Design review of a minibinder against a Lacticaseibacillus bacteriocin immunity protein

The target is a bacteriocin immunity protein from Lacticaseibacillus, or possibly one domain of it.

Target sequence: MKRKESVLSQLPALIADPTTTGPELEILKHAEERRQKGNNEEGIAYEIRTGLQPLAIGQKLSPKVVDFLTQVASQYLGMGNRGNIIF

Starting minibinder sequence: SPEAEAADRLAARYVNVHILVSSNRLNEVGASEISPEEALRAVASIERDVALIEAILNKLSPKNGTELHIKLRRLQRRIATARSYYEELANQ

Backbone model:
């Protein structure tokens, strides 16, 4: 079975993209550094969502980063490894 | 106009990601070992953001807004359930 490609593999391309803004780059570069170190992807996803959310609220995300955040939020649901109360 | 339609589609993408991120935040509240008071503060924060999302969503065209209204309504029901749960715990 073919290994599923991580959504986080898009990080280098987004960092290099000229449409990515300074505030976005700060968050994306730190996430990529963690990914290169082999950090847990759910933890990296949490950092991405938390960091980008204020920019999303203000509608200050570039269109490509909006699409990226949509993919991250769709694949890393925030349920973690702990037992959950599901509402 | 093509410009107005493009702006409407972009706003819809923002609304969609907001709904998804807010849903993730609610999941994280349920997964957290926090006090009922902390959970209620988190729920209140989510409620405020959802109210802003709803205001934007109400201005979208039906073409781009219909599915998002369904998603938002489902999220609002989940938020209400969470609030009731933590209010009950705080009352113990």
């Amino acid at each position: 079975m073919k290994r599923k490609e991580s959504v986080l593999s898009q990080l280098p391309a987004l960092i290099a993209d000229p449409t990515t803004t300074g505030p976005e780059l700060e968050i994306l570069k730190h996430a990529e550094e963690r990914r290169q170190k082999g950090n847990n992807e759910e933890g990296i996803a949490y950092e991405i969502r938390t960091g980008l959310q204020p920019l999303a609220i203000g509608q200050k995300l570039s269109p490509k980063v909006v699409d990226f955040l949509t993919q991250v939020a769709s694949q890393y649901l925030g349920m973690g490894n702990r037992g959950n109360i599901i509402f | 106009s093509p410009e107005a339609e493009a702006a409407d589609r972009l706003a819809a993408r923002y609304v969609n990601v907001h709904i998804l991120v807010s849903s993730n935040r609610l999941n994280e509240v349920g997964a957290s070992e926090i006090s009922p008071e902390e959970a209620l503060r988190a729920v209140a924060s989510i409620e405020r953001d959802v109210a802003l999302i709803e205001a934007i969503l109400n201005k979208l065209s039906p073409k781009n807004g219909t599915e998002l209204h369904i998603k938002l309504r489902r999220l609002q029901r989940r938020i209400a359930t969470a609030r009731s749960y933590y209010e009950e715990l705080a009352n113990q």

All structures and binding outcomes described here are computational predictions, and none comes from an assay.

The first candidate, R13H in the binder's first helix, is worth a look because it is predicted to impair binding severely. In the starting design, which serves as the template, R13 forms a salt bridge with target D67 and a hydrogen bond to the backbone of target P63. Histidine is shorter and mostly uncharged, but the variant cannot be placed reliably on the target, so it is unclear whether losing those contacts is the cause. The template keeps R13.

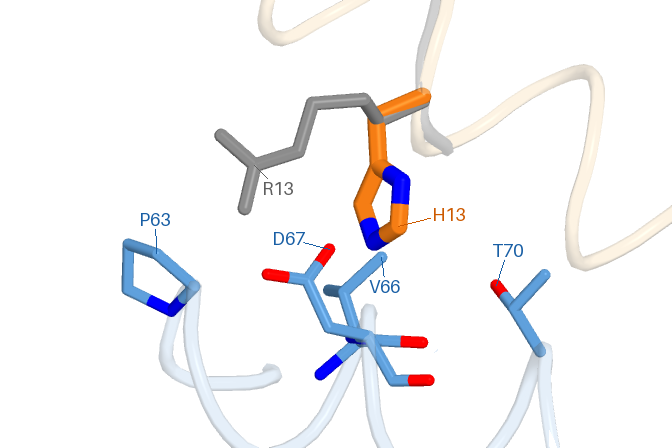
R13H laid onto the template's pose near target P63, V66, D67 and T70, with the old side chain gray, the new one orange and target residues blue. Each close-up shows one of several predicted models, with close polar atoms joined by dashes; some don't hold up in repeat predictions, and the text doesn't count them.

As for V21Y, the binder ends up binding far worse in the prediction. V21, on the first helix, rests against target Q53 and L69, and with tyrosine there the model finds no convincing complex. A plausible inference is that a space suited to a compact, branched side chain cannot take a large aromatic ring. Valine stays.

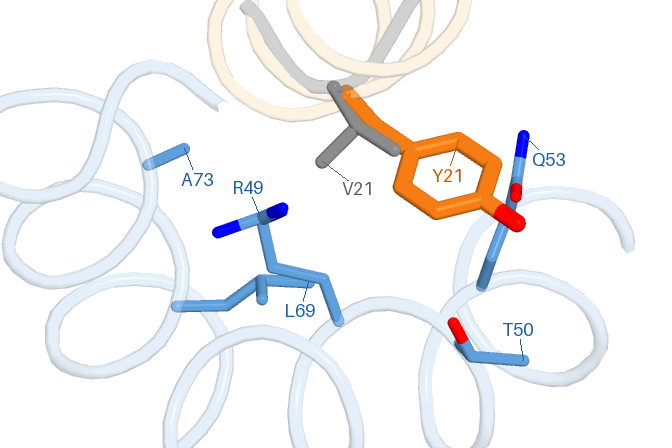
V21Y laid onto the template's pose, with target R49, T50, Q53, L69 and A73.

Our model suggests that E28N greatly hinders recognition of the target. Late in the first helix, E28 pairs with target R49 in a salt bridge and lies against target Y46 and G78. Asparagine has neither the charge nor the reach of glutamate, and either loss could matter, though the candidate gives no dependable pose in which to check. The mutation is dropped.

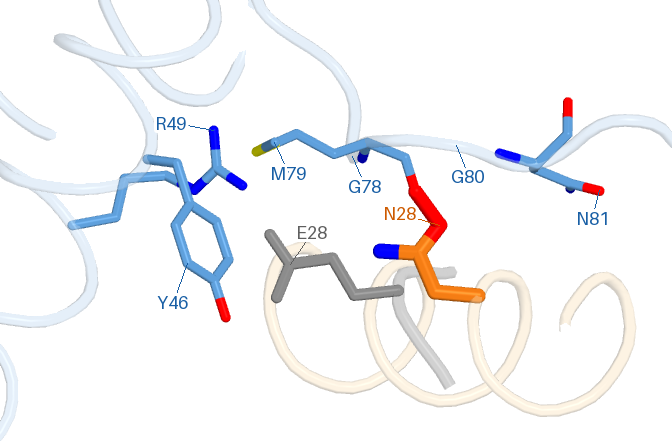
E28N with target Y46, R49, G78, M79, G80 and N81.

R25Y deserves a look because it weakens predicted binding. On the first helix, R25 only grazes target Q53, and the tyrosine makes similarly faint contact with target Y46 instead. Elsewhere, binder L20 loses its packing against target T70. The ring seems to add little to offset that loss, although such light contacts explain the result only in part. R25 is retained.

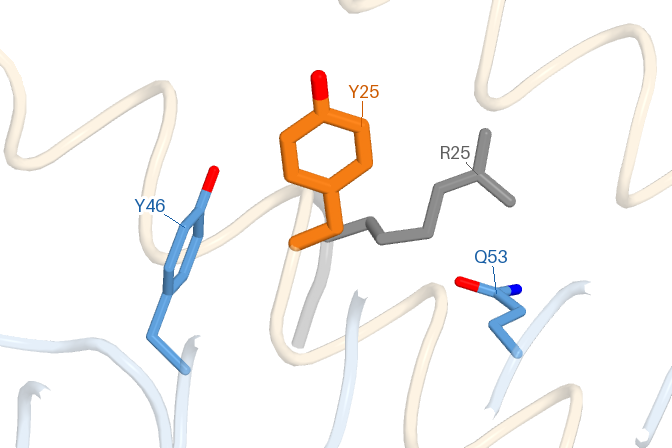
R25Y with target Y46 and Q53.

With Y86E, the binder is expected to bind much worse. Y86 sits on the third helix and packs against F87, the target's last residue. The glutamate variant has no trustworthy docked arrangement, but the likely problem is that a charged carboxylate makes a poor substitute for an aromatic ring beside phenylalanine. The template is unchanged.

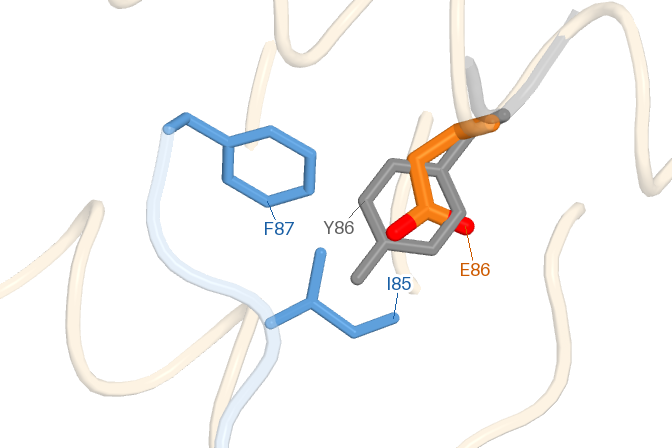
Y86E laid onto the template's pose, with target I85 and F87.

The model suggests that A82W, also on the third helix, strongly hinders recognition. Binder A82 fits against target F87, whereas the tryptophan meets target I85. The backbone hydrogen bond between binder G30 and target I85 disappears, as does the packing of binder H18 on target A56 and of binder N24 on target A73. Such scattered losses suggest that the added bulk disturbs how the whole binder sits. Alanine is kept.

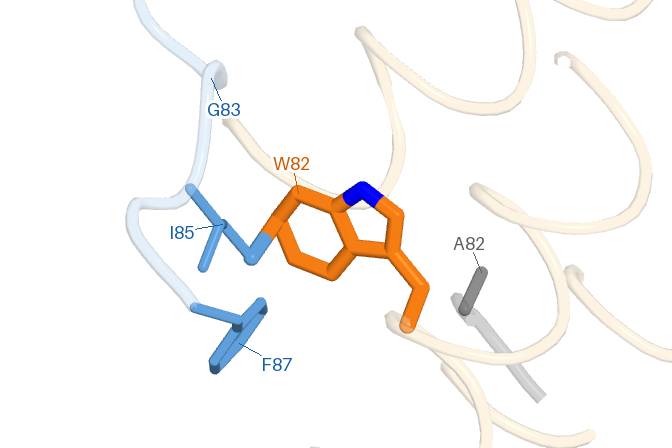
A82W with target G83, I85 and F87.

N24V merits attention because it improves predicted binding. On the first helix, N24 lies against target R49, A73 and L77 and hydrogen bonds to the backbone of A73. Valine gives up that bond but keeps the same packing partners, and binder V21 gains contact with target R49. In this template, a small nonpolar side chain may let the helix settle a little better against the target. The candidate becomes the new template.

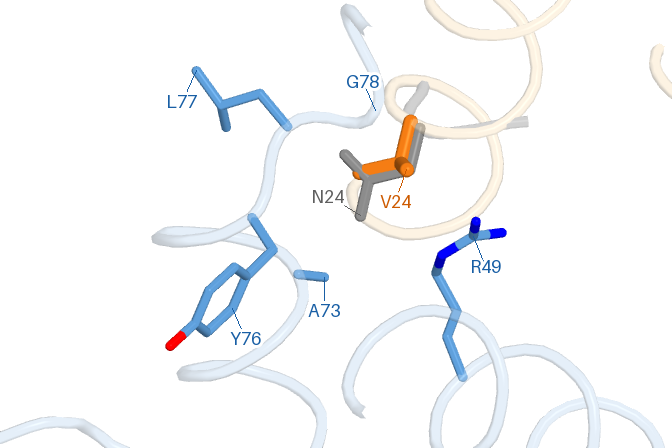
N24V with target R49, A73, Y76, L77 and G78.

As for N27R, modelled binding ends up far weaker than that of the new template. N27, toward the end of the first helix, hydrogen bonds to the backbone of target L77 and leans on target M79. Arginine merely brushes target L77 and I86, and a new contact between binder L26 and target F87 does not make up the difference. The short amide probably meets the target backbone in a way the long arginine cannot. N27 stays.

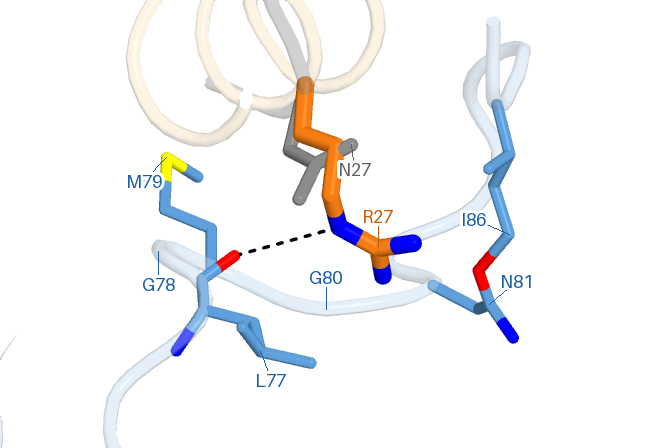
N27R with target L77, G78, M79, G80, N81 and I86.

Our model suggests that H18S greatly enhances recognition of the target. On the first helix, H18 hydrogen bonds to the backbone of target A56 and packs against target A56 and I57, while serine only skims those residues and target Q53. The gains appear elsewhere: binder S22 and R25 each form a hydrogen bond with target Q53, and binder D49 on the second helix reaches target I57, although binder L20 loses its packing on target T70. Removing the histidine ring may let its neighbours come closer to the target. H18S joins N24V in the template.

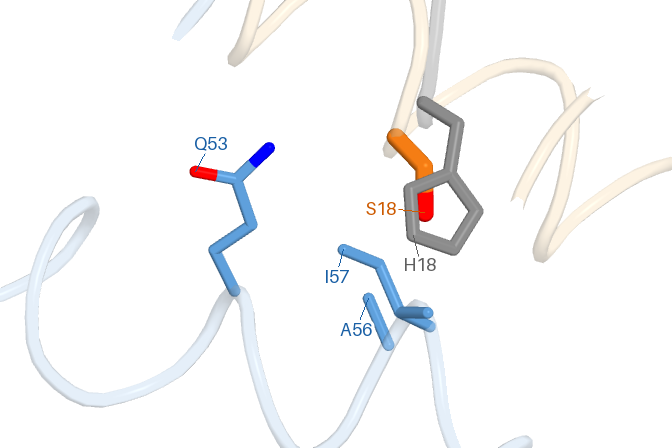
H18S with target Q53, A56 and I57.

Y14M is worth noting because it is predicted to impair binding heavily. Y14, on the first helix, covers target Q59, L61 and V66 and hydrogen bonds to the backbone of L61. The methionine variant yields no reliable complex. Methionine is still hydrophobic, so the inference is that this site needs something more, perhaps the flat ring, its hydroxyl or both. Tyrosine remains.

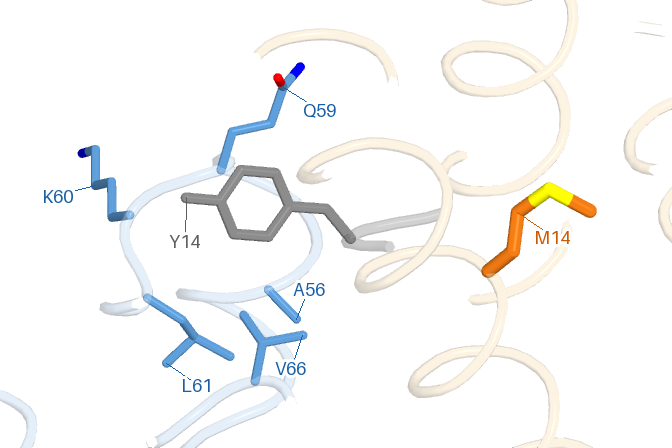
Y14M laid onto the template's pose, with target A56, Q59, K60, L61 and V66.

With D49L on the second helix, the binder ends up with weaker computed binding. Aspartate and leucine both pack against target I57, and the candidate even adds contacts, from binder Y14 to target A56 and from binder L20 to target T70 and A73. Leucine would seem a natural partner for isoleucine, and the contacts do not explain the decline. The template keeps D49.

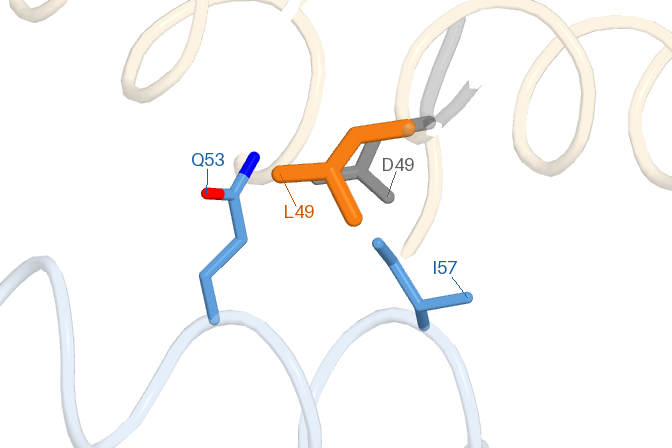
D49L with target Q53 and I57.

The model indicates that S18D sharply hinders recognition. Serine lightly touches target Q53, A56 and I57, but aspartate holds no consistent contact with the target. Binder S22 and R25 lose their hydrogen bonds to target Q53, and binder L52 comes away from target I57. Taken with the histidine result, this suggests that position 18 does best when it is small and neutral, leaving room for the surrounding contacts. Serine stays.

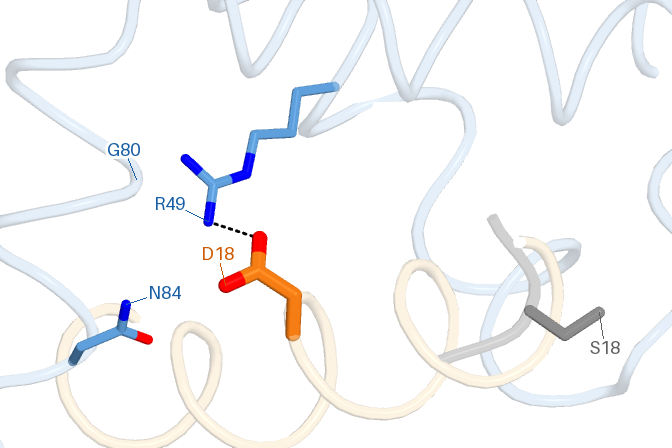
S18D, with the old binder laid onto the new pose and target R49, G80 and N84 drawn.

R13E is worth a look because it leaves predicted binding about where it was. The salt bridge to target D67 and the hydrogen bond to the backbone of target P63 both go, and glutamate just grazes target V66. That a charge reversal is tolerated implies that these contacts are dispensable in this template. The contacts do not explain why histidine fares so much worse, though that comparison uses the starting design. With no gain, R13 is retained.

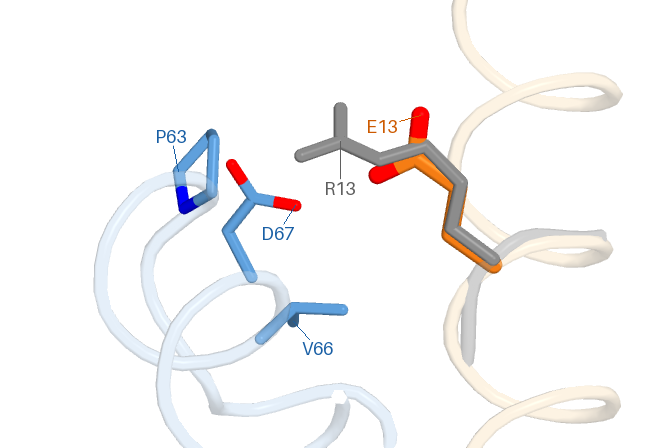
R13E with target P63, V66 and D67.

As for N27D, the binder is predicted to bind worse. Aspartate is nearly the same shape as asparagine, yet it loses the hydrogen bond to the backbone of target L77 and the packing on target M79, keeping only a faint touch on L77. Binder Y14 gains contact with target A56. Aspartate cannot donate a side-chain hydrogen bond, so this candidate and N27R together point to a need for a donor of suitable length. The mutation is set aside.

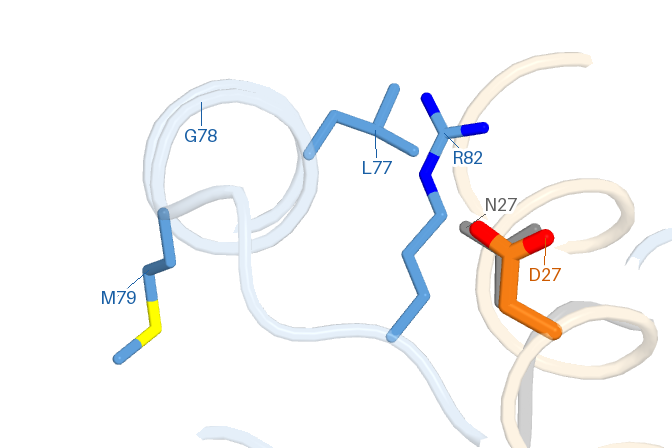
N27D with target L77, G78, M79 and R82.

Our model suggests that L20A severely hinders recognition. In the template, this first-helix leucine makes only glancing contact with target T70, A73 and S74, yet the alanine variant cannot be docked with any certainty. Those contacts hardly account for so large an effect. Leucine may shield the edge of the interface or support the binder's own fold, but both are conjecture. L20 stays.

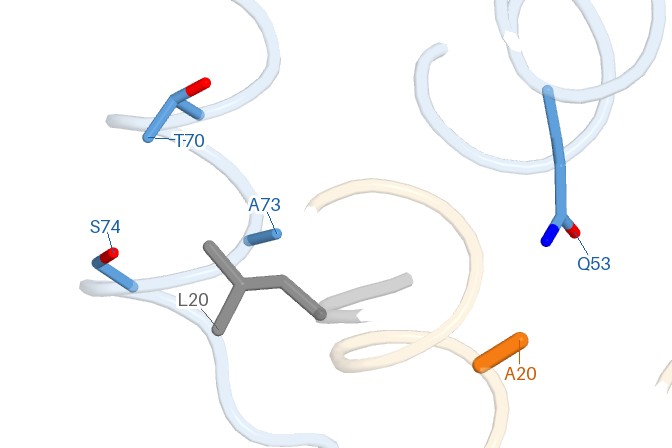
L20A laid onto the template's pose, with target Q53, T70, A73 and S74.

I53V is of interest because it hardly moves computed binding. On the binder's second helix, isoleucine and valine both rest against target I57. Binder I56 shifts from target I57 to target Q59, and binder L20 regains its packing on target T70. The patch appears able to absorb a slightly smaller branched side chain through minor rearrangement. The template keeps isoleucine.

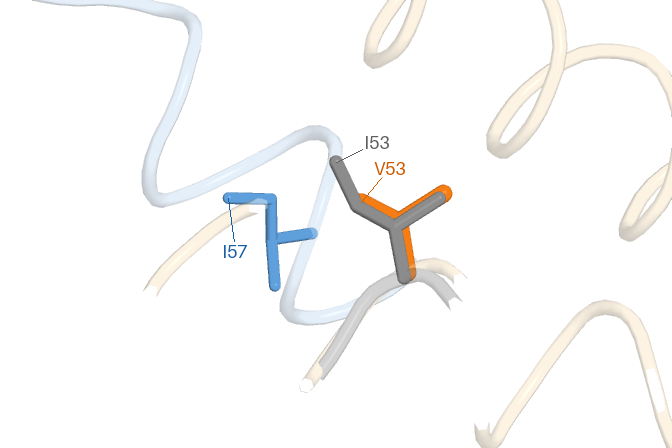
I53V with target I57.

With V24N, which restores the starting residue, the binder is expected to bind about as well as before. Asparagine packs against target R49, A73 and L77, as valine does, and adds hydrogen bonds to the backbones of A73 and L77. Binder N27 gains contact with target G78, while binder R25 loses its hydrogen bond to target Q53. Valine's earlier advantage thus seems to depend on context, and is no longer evident once S18 is present. V24 remains in the template.

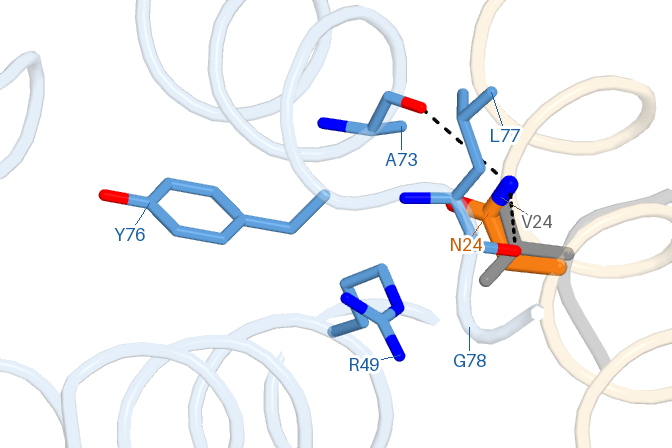
V24N with target R49, A73, Y76, L77 and G78.

The model suggests that E33D has no appreciable effect on recognition. E33, in the loop after the binder's first helix, lies against target R82, and the shorter aspartate makes no lasting contact with the target. Binder N27 picks up contact with target G78. The loop contact probably contributes little, and the mutation is not carried forward.

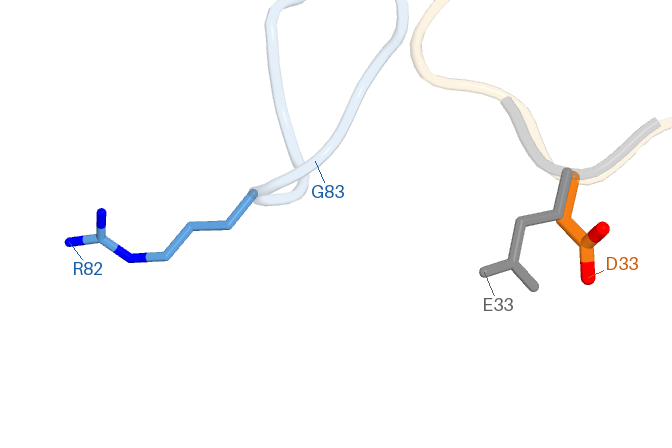
E33D with target R82 and G83.

The best design overall is the starting sequence with H18S and N24V. It is predicted to bind far better than the start, and its interface is modelled with confidence.

Final sequence: SPEAEAADRLAARYVNVSILVSSVRLNEVGASEISPEEALRAVASIERDVALIEAILNKLSPKNGTELHIKLRRLQRRIATARSYYEELANQ

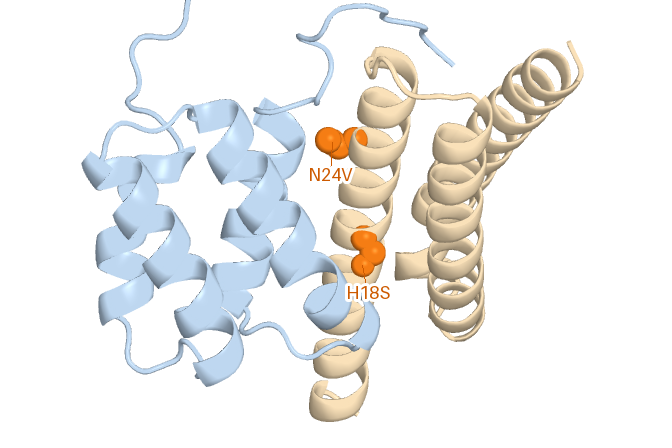
The whole final complex, with the target pale blue, the binder pale orange and the side chains changed by H18S and N24V as orange spheres.

Against this target, the predictions favor a binder whose first helix carries most of the interface with closely fitted side chains. They favor tyrosine at 14 against target Q59, L61 and V66, leucine over alanine at 20, and a compact valine at 21 against target Q53 and L69. Farther along, they favor asparagine at 27 to hydrogen bond with the backbone of target L77, and glutamate at 28 to pair with target R49. The largest predicted gain comes from a small, neutral serine at 18, which appears to let binder S22 and R25 engage target Q53 and the second helix approach target I57. On the third helix, a small alanine at 82 and an aromatic tyrosine at 86 suit target F87. Binder V17, G30, R78 and Y85 also contact the target in the model, but no mutation tests their importance.

In the final template, the predictions tolerate glutamate at binder position 13, asparagine at 24, aspartate at 33 and valine at 53, each taken singly. They argue against large rings at 21 and 82, histidine or aspartate at 18, methionine at 14, arginine or aspartate at 27, asparagine at 28 and glutamate at 86. Histidine at 13 and tyrosine at 25 are disfavored in the starting design, and leucine at 49 is disfavored later despite adding contacts. Overall, the predictions favor keeping the aromatic packing and the polar contacts at 27 and 28 while holding binder positions 18, 21 and 82 small.